# Reshaping an Antibody Interface with a HEPN Domain Protein

The target is a HEPN domain-containing protein from a Candidatus Gottesmanbacteria bacterium. The site is a helical surface where nonpolar side chains lie among charged and polar ones.

Target sequence: MNTYIALSSLAMDLDRVSIGLYRKSYKMADRFAEEALKRRREIDGKKVKPYIVKLLGDMERSLKSADNDRKAEDTLMYSTLFQNAALAIK

Starting antibody Fv: VH: EVQLVESGGGLVQPGGSLRLSCAASGFTSSYYFMHWVRQAPGKGLEWVASIFNLVDYISYADSVKGRFTISADTSKNTAYLQMNSLRAEDTAVYYCARTAFFGGSSGSASAIAYWGQGTLVTVSS VL: DIQMTQSPSSLSASVGDRVTITCRASQSSGILNLAWYQQKPGKAPKLLIYSATTLLSGVPSRFSGSRSGTDFTLTISSLQPEDFATYYCQQFNLLDPATFGQGTKVELK

This is the structural model for those sequences.
């Protein structure tokens, strides 16, 4: 699995979760949260820095939260951090 | 509603110490990504230190390494800058600032978006 | 570390003028984000532009940003009285040291 592609795809899914939450399009947000969790499973923790492994776990916890306002802002943060990590590997 | 308020500035002799505080309020996110940026009289902006609590990230400018310590108490939404072995060239207004994350047409991005009004530190005999 | 060299250091302009400020990075690799700030005397900096080209919500449309390689440009299409200030560029790549340009003071002619 190409780690760059997996992290970039995860970042894109999380951006769409954030968009869905800000628009109150909760079906969209849930759909992309499911996609994000699938892409997380494609990421080999040995091929990323330890702080990314921690963030992946924190992100999974955040996606299960009911606090939509916090989740919307936090998923935008995770999207940005994972895209930055992807570019650092490329 | 979002506010950053610095405190702890003042006059100190060379070799002395000060501790600056930055109280943050009005944020809904779970992360704490804070910066200290200083500006000497009549000069430009100089980044000093950053802390991102979520990833245990701390970084310092070369000019302050070993003398300054950034820390945070997230239960109080407060960042600190402990300044030791102060020198005349440390004289500046010290700003606290916070990173925000944004959506965009090319994906999400970040910037140092929120700033306090600054606290003056003067290091003089 | 990435150094940001800003030019000019100052300029004089009249209301209505087109103003261009340039910021050059010492290297092109590793630059993910460039921001532009406005600062008035006695005030904290204000974010205008992030990601080199994206205007922060609420910033007047006369402000624009562009990038060509390691060259970044802030443009004010028609200078207004409230635009007399000092402008800073800043490189910010999240978990790297931030770097500011030296600033450009825009003064009333």
């Amino acid at each position: 699995m190409n780690t760059y592609i997996a992290l970039s795809s995860l970042a894109m899914d999380l951006d769409r979760v954030s968009i869905g939450l800000y628009r109150k399009s909760y079906k969209m947000a849930d759909r992309f949260a499911e996609e994000a969790l699938k892409r997380r499973r494609e990421i080999d923790g040995k091929k990323v820095k330890p702080y990314i492994v921690k963030l992946l776990g924190d992100m999974e916890r955040s996606l299960k939260s009911a606090d939509n306002d916090r989740k919307a802002e936090d998923t935008l943060m995770y999207s940005t951090l994972f895209q930055n990590a992807a570019l650092a590997i490329k | 509603e979002v506010q950053l308020v610095e405190s702890g500035g003042g006059l100190v002799q060379p070799g002395g110490s000060l501790r600056l505080s930055c109280a943050a309020s009005g944020f809904t996110s779970s992360y704490y990504f804070m910066h200290w940026v200083r500006q000497a009289p009549g000069k430009g902006l100089e980044w000093v230190a950053s802390i991102f609590n979520l990833v245990d990230y701390i970084s310092y400018a070369d000019s302050v390494k070993g003398r300054f310590t950034i820390s945070a108490d997230t239960s109080k939404n407060t960042a600190y800058l402990q300044m030791n072995s102060l020198r005349a060239e440390d004289t500046a207004v010290y700003y606290c600032a916070r990173t925000a994350f944004f959506g965009g047409s090319s994906g999400s991005a970040s910037a140092i978006a929120y700033w306090g009004q600054g606290t003056l530190v003067t290091v003089s005999s | 570390d990435i150094q940001m060299t800003q030019s000019p250091s100052s300029l004089s302009a009249s209301v209505g003028d087109r103003v261009t400020i340039t910021c050059r990075a010492s290297q092109s690799s590793g630059i993910l984000n460039l921001a532009w700030y406005q600062q008035k005397p006695g005030k904290a900096p204000k974010l205008l532009i992030y990601s080199a080209t994206t205007l922060l919500s609420g910033v007047p449309s006369r402000f624009s940003g562009s990038r060509s390689g390691t060259d970044f440009t802030l443009t004010i299409s028609s200078l207004q009285p409230e635009d007399f200030a000092t402008y800073y560029c800043q490189q910010f790549n999240l978990l790297d040291p931030a770097t500011f340009g030296q600033g450009t003071k825009v003064e009333l002619k």

All structures and binding outcomes here are computed predictions, not laboratory measurements. Numbering runs sequentially along each chain. Binder residues carry the prefix VH or VL; residues without a prefix belong to the target.

Initially, CDR-H1 meets Arg70, Glu73 and Asp74, CDR-H2 and CDR-H3 flank Met77, and CDR-L3 reaches Tyr51, Leu81 and Asn84. Each mutant is compared with the parent sequence, the best design so far, and its changes are kept only if it improves on that parent.

## The loops around Met77 and Thr80

Mutant 1 combines VH Arg98Gly, VH Ser110Arg and VL Leu94Ile. The predicted effect is to reduce binding sharply. In the parent, VL Leu94 rests against Leu81 and Asn84, while the other two residues only graze the target. The mutant cannot be placed reliably, so the cause remains unclear.

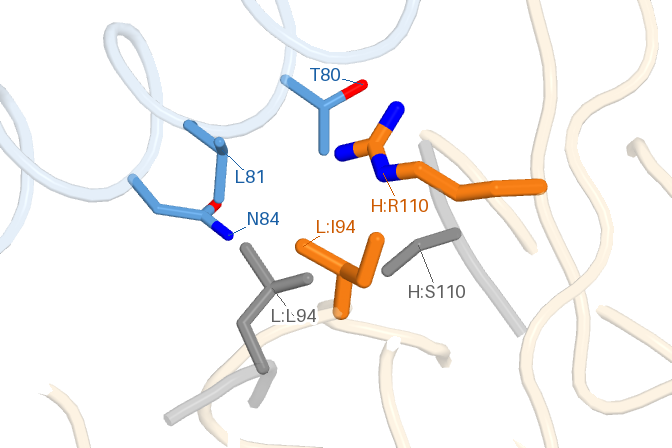
VL Leu94Ile and VH Ser110Arg near Thr80, Leu81 and Asn84, with old side chains gray, new ones orange and target residues blue. Only one of the repeated predictions is pictured each time, with dashes for its possible hydrogen bonds; only those that persist from model to model count as bonds in the text.

Mutant 2 carries VH Tyr31Met and VH Thr99Gln. Its predicted affinity stays about level with the parent's. VH Met31 gives up the tyrosine's hydrogen bond to Glu73 and its packing against Met77; VH Gln99 makes no lasting contact. New hydrogen bonds elsewhere, to Asp74 and Thr80, may compensate.

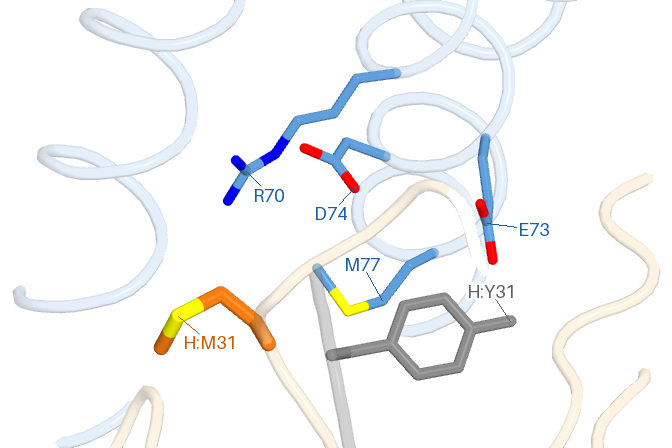
VH Tyr31Met with Arg70, Glu73, Asp74 and Met77.

Mutant 3, with VH Tyr31Met, VH Leu54Val and VH Phe102Tyr, is expected to grip about as tightly as the parent. Here VH Met31 lies against Asp74, Met77 and Tyr78, perhaps offsetting the shorter VH Val54, which loses Leu55 and Tyr78. Either ring at VH 102 merely brushes Leu76.

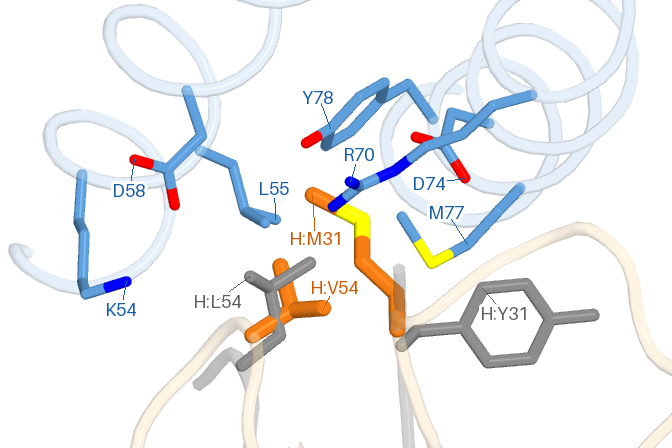
VH Leu54Val and VH Tyr31Met with Leu55, Asp74, Met77 and Tyr78.

## CDR-H1, CDR-H2 and the charged rim

Mutant 4 alters the binder by VH Ser29Lys and VL Leu95Tyr. Its modelled grip is thereby loosened. The tyrosine adds a hydrogen bond to Tyr51, but the lysine loses the serine's Glu73 contact, and neighbouring backbone bonds to Arg70 and Asp74 disappear. A positive charge near Arg70 may unsettle the loop.

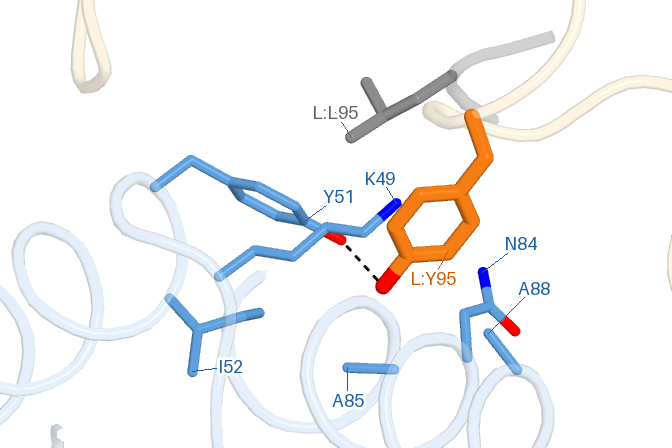
VL Leu95Tyr with Tyr51, Ala85 and Ala88.

In mutant 5, VH Thr28Ser and VH Ser29Arg are together predicted to be detrimental. VH Ser28 still bonds to Glu73 but loses its backbone bond to Arg70. VH Arg29, like the lysine, gives up Glu73, again suggesting that a long cation fits poorly here.

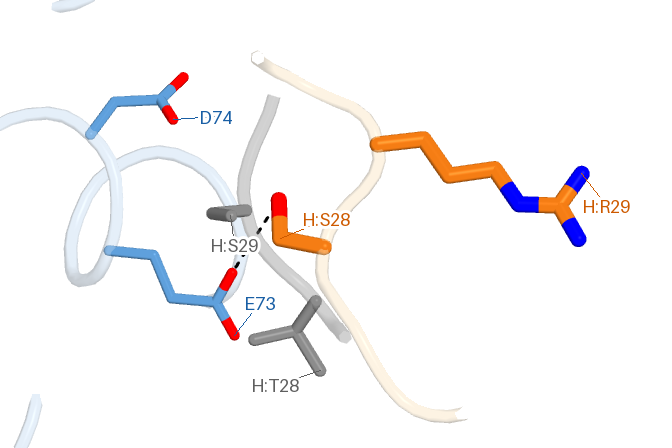
VH Ser29Arg and VH Thr28Ser near Glu73 and Asp74, with the parent overlaid on the mutant's pose.

Mutant 6 pairs VH Ser30Arg with VH Leu54Trp. The computed effect is to reduce binding. The arginine exchanges hydrogen bonds with Asp74 for a like charge beside Arg70. The tryptophan bonds to Asp58 but abandons Lys54, Leu55, Met77 and Tyr78, possibly because it is too bulky for the leucine's space.

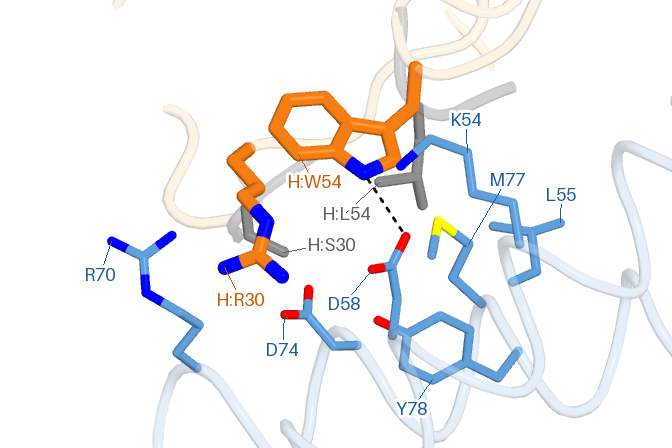
VH Leu54Trp and VH Ser30Arg with Asp58, Arg70, Asp74 and Met77.

Mutant 7 carries VH Leu54Gly, VH Val55His and VH Phe101Ile. Its predicted affinity sinks far below the parent's. The original side chains cover much of the nonpolar surface, including Tyr51, Leu55, Leu76 and Met77. Lost packing is a plausible cause, although no dependable pose emerges to confirm it.

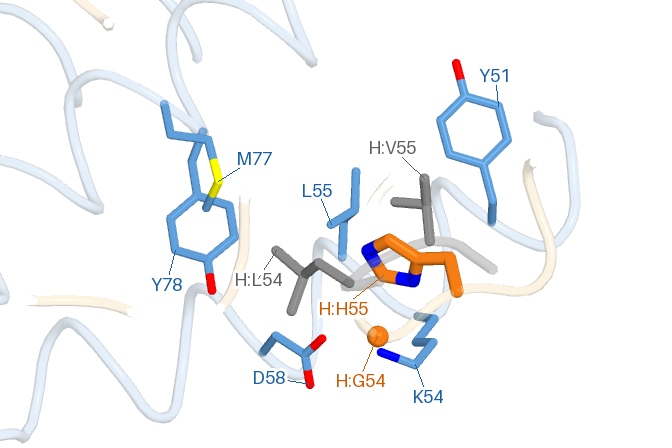
VH Val55His and VH Leu54Gly overlaid on the parent's pose, near Tyr51, Leu55 and Met77.

## CDR-H3 and the surface around Leu76

Mutant 8, with VH Phe52Leu and VH Gly103Leu, is expected to grip more tightly. Where glycine only grazes Leu76, VH Leu103 packs against both Leu76 and Ile19, and VH Ser108 gains a hydrogen bond to Asp15. Burying this extra nonpolar surface may outweigh the fading contacts of VH 52 with Met77 and Leu81. This mutant becomes the parent sequence.

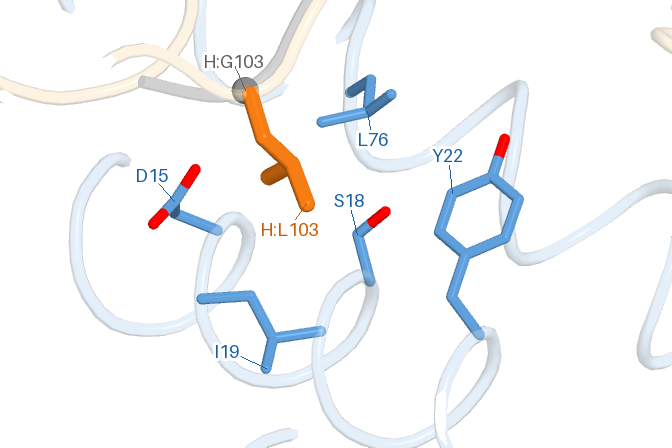
VH Gly103Leu with Asp15, Ile19 and Leu76.

Mutant 9 introduces VH Phe101Trp and VL Leu95Trp. The modelled grip is greatly loosened. Both tryptophans keep the old contacts and add others, including Leu81, while VH Ser29 loses backbone bonds to Arg70 and Glu73. The larger rings may shift the binder, but the contacts do not explain so large a loss.

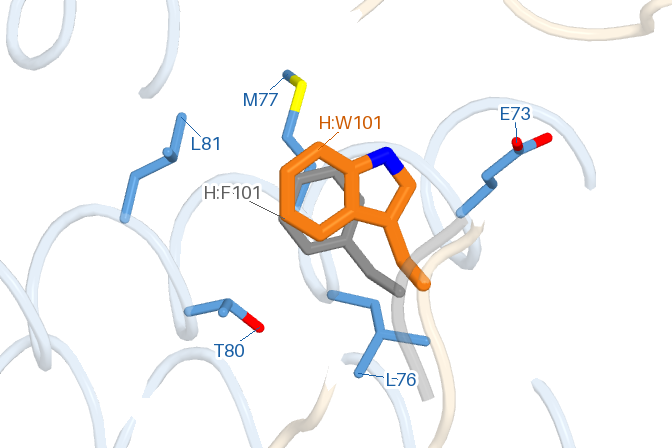
VH Phe101Trp with Leu76, Met77, Thr80 and Leu81.

In mutant 10, VH Phe33Ile and VH Ala109Val are jointly predicted to harm binding. Neither position makes substantial contact before or after. The effect may be indirect, since VH Thr28 loses its hydrogen bonds to Arg70 and Glu73.

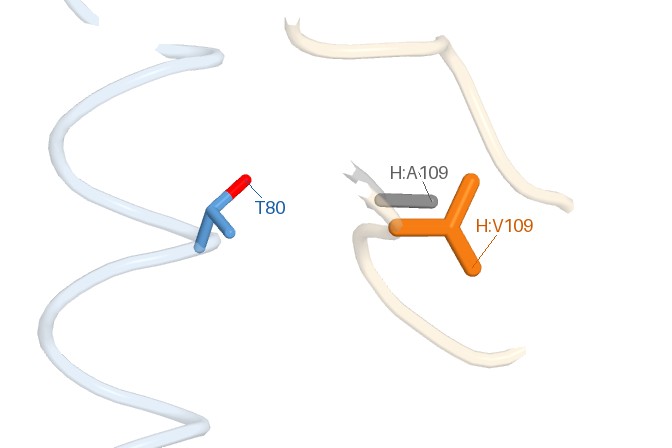
VH Ala109Val beside Thr80.

## The surface around Asp74 and Tyr78

Mutant 11 combines VH Ser30Gly and VL Leu95Ala. The predicted effect is weaker binding. Glycine keeps the backbone bond to Asp74 but has no hydroxyl to offer the carboxylate, and alanine scarcely reaches Tyr51. Either truncation could be responsible.

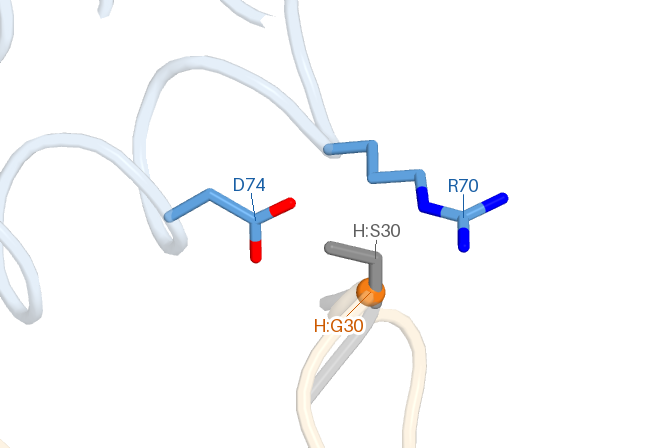
VH Ser30Gly with Arg70 and Asp74.

Mutant 12 carries VH Ser30Tyr, VH Tyr31Leu and VH Leu54Trp. Its computed affinity falls far below the parent's. VH Tyr30 still touches Arg70 but makes no bond to Asp74, VH Leu31 loses Met77, and VH Trp54 again leaves Met77 and Tyr78. Polar and nonpolar anchors thus disappear together.

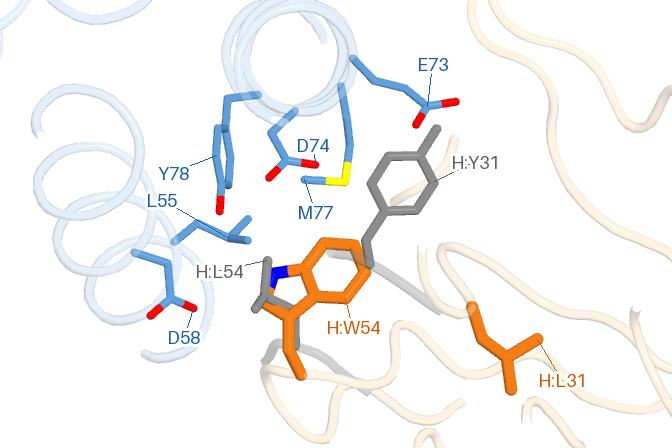
VH Leu54Trp and VH Tyr31Leu with Leu55, Asp58, Met77 and Tyr78.

Mutant 13, with VH Tyr32Phe, VH Leu54Val and VH Ala109Val, is expected to hold the target more tightly. VH Val54 gives up Asp58 and Tyr78, keeps Met77 and gains a backbone bond to Lys54, perhaps because a compact side chain lets the loop settle. The other two positions have little or no contact, and no single change can be credited. All three enter the parent sequence.

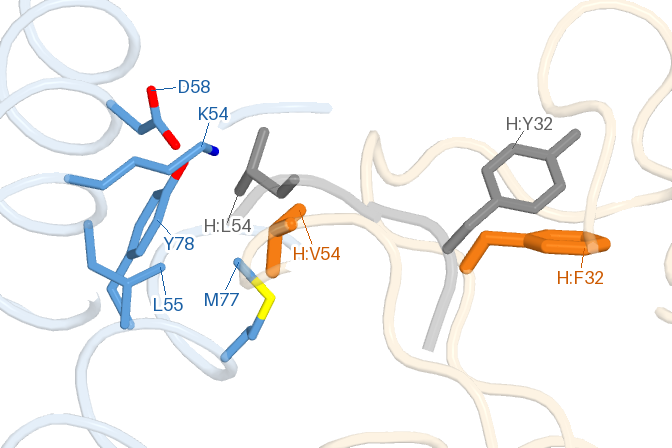
VH Leu54Val and VH Tyr32Phe with Lys54, Asp58, Met77 and Tyr78.

## CDR-H3 between Ile19 and Thr80

Mutant 14 alters the binder by VH Leu103Val and VL Leu95Ile. Its modelled grip slackens. The valine retains Ile19 and Leu76 but not Asp15, and the isoleucine loses Tyr51 and Leu81. Both remain nonpolar, so leucine's reach and shape probably matter.

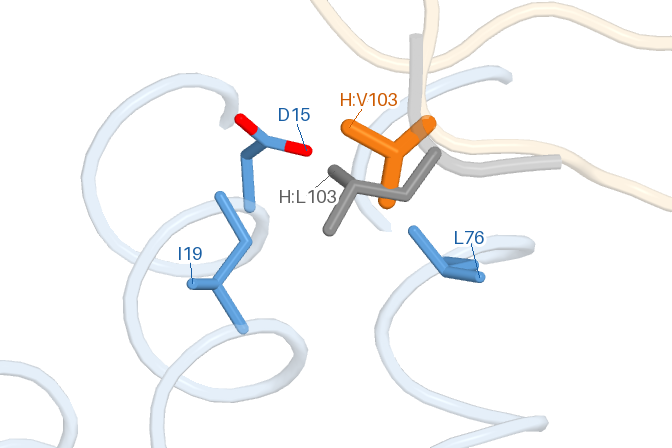
VH Leu103Val with Asp15, Ile19 and Leu76.

In mutant 15, VH Ser30Arg, VH Phe101Gln and VH Leu103Val are predicted to be highly detrimental. The arginine forms a salt bridge with Asp74 but crowds the positive Arg70, and the valine again misses Asp15. The glutamine bonds to Thr80, yet its polar amide is probably a poorer partner for Leu76 and Met77 than a phenyl ring.

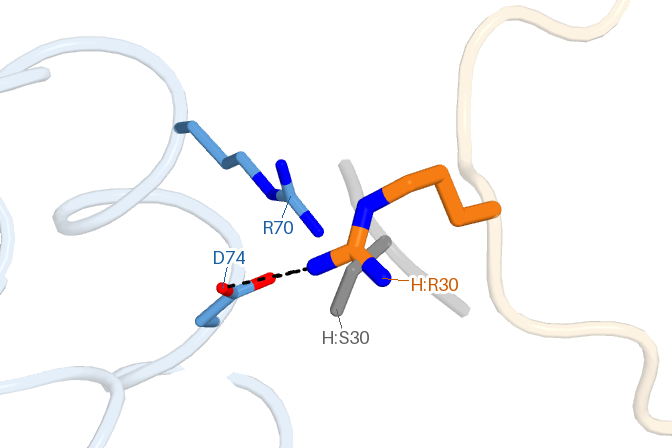
VH Ser30Arg with Arg70 and Asp74.

Mutant 16 pairs VH Phe33Ile with VH Phe102Tyr. The computed effect is to improve binding. Direct contacts do not explain it: VH 33 has no steady partner, and VH 102 still only brushes Leu76. CDR-H1 trades contacts, with VH Thr28 now against Asp69 and Arg70 and VH Ser29 bonded to Asp74. Both changes enter the parent sequence.

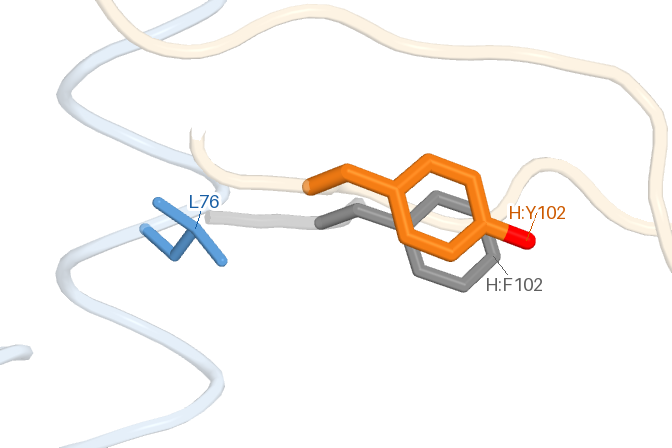
VH Phe102Tyr beside Leu76.

## The loops facing Leu55 and Leu81

Mutant 17 carries VH Val55Ala and VL Leu94Phe. Its predicted affinity drops far below the parent's. The alanine keeps Tyr51 and Leu55 but loses Lys54, the phenylalanine loses Thr80, and VL Leu95 parts from Leu81. A poorer fit at either position may contribute.

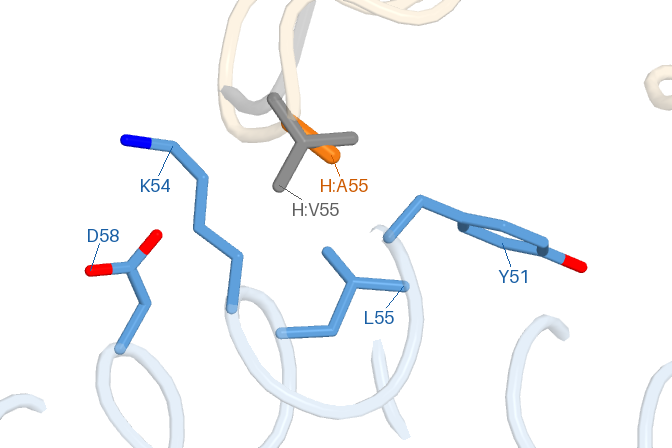
VH Val55Ala with Tyr51, Lys54, Leu55 and Asp58.

Mutant 18, with VH Tyr31Met, VL Ile31Pro and VL Asn33Gln, is expected to grip less tightly. The methionine keeps Met77 and adds Tyr78, while neither VL position makes steady contact. The cost may be indirect, as VH Val54 loses a contact with Asp58 and VH Leu103 one with Asp15.

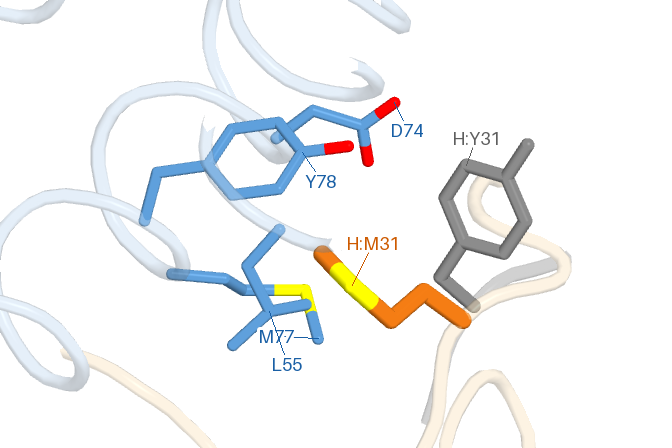
VH Tyr31Met with Leu55, Asp74, Met77 and Tyr78.

## The whole interface

Mutant 16 is the best design, with far better predicted binding than the start. Its changes are all in VH: Tyr32Phe, Phe33Ile, Phe52Leu, Leu54Val, Phe102Tyr, Gly103Leu and Ala109Val. Context evidently matters, since two of these are the unfavorable pair of mutant 10.

Final sequence: VH: EVQLVESGGGLVQPGGSLRLSCAASGFTSSYFIMHWVRQAPGKGLEWVASILNVVDYISYADSVKGRFTISADTSKNTAYLQMNSLRAEDTAVYYCARTAFYLGSSGSVSAIAYWGQGTLVTVSS VL: DIQMTQSPSSLSASVGDRVTITCRASQSSGILNLAWYQQKPGKAPKLLIYSATTLLSGVPSRFSGSRSGTDFTLTISSLQPEDFATYYCQQFNLLDPATFGQGTKVELK

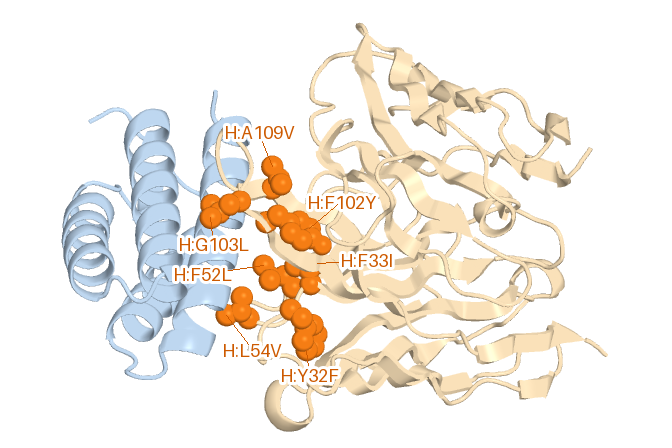
The final complex, with the target pale blue, the binder pale orange and side chains that differ from the start as orange spheres.

The predictions favor a closely fitted nonpolar centre: phenylalanine at VH 101 over Leu76, Met77 and Thr80, and leucine at VH 103 reaching Asp15 and Ile19. Alongside these, they favor modest aliphatic side chains at VH 52, 54 and 55, and leucines at VL 94 and 95 around Leu81 and Tyr51. The polar anchors are small hydroxyl-bearing residues: VH 28 to 30 against Arg70, Glu73 and Asp74, and VH Ser108 bonding to Asp15, Ser79 and Thr80.

The predictions disfavor mutants with positive charges at VH 29 or 30, tryptophan at VH 54 or 101, aromatic rings at VL 94 or 95, or interface residues trimmed to glycine or alanine. Because every mutant combines changes, each of these preferences remains an inference.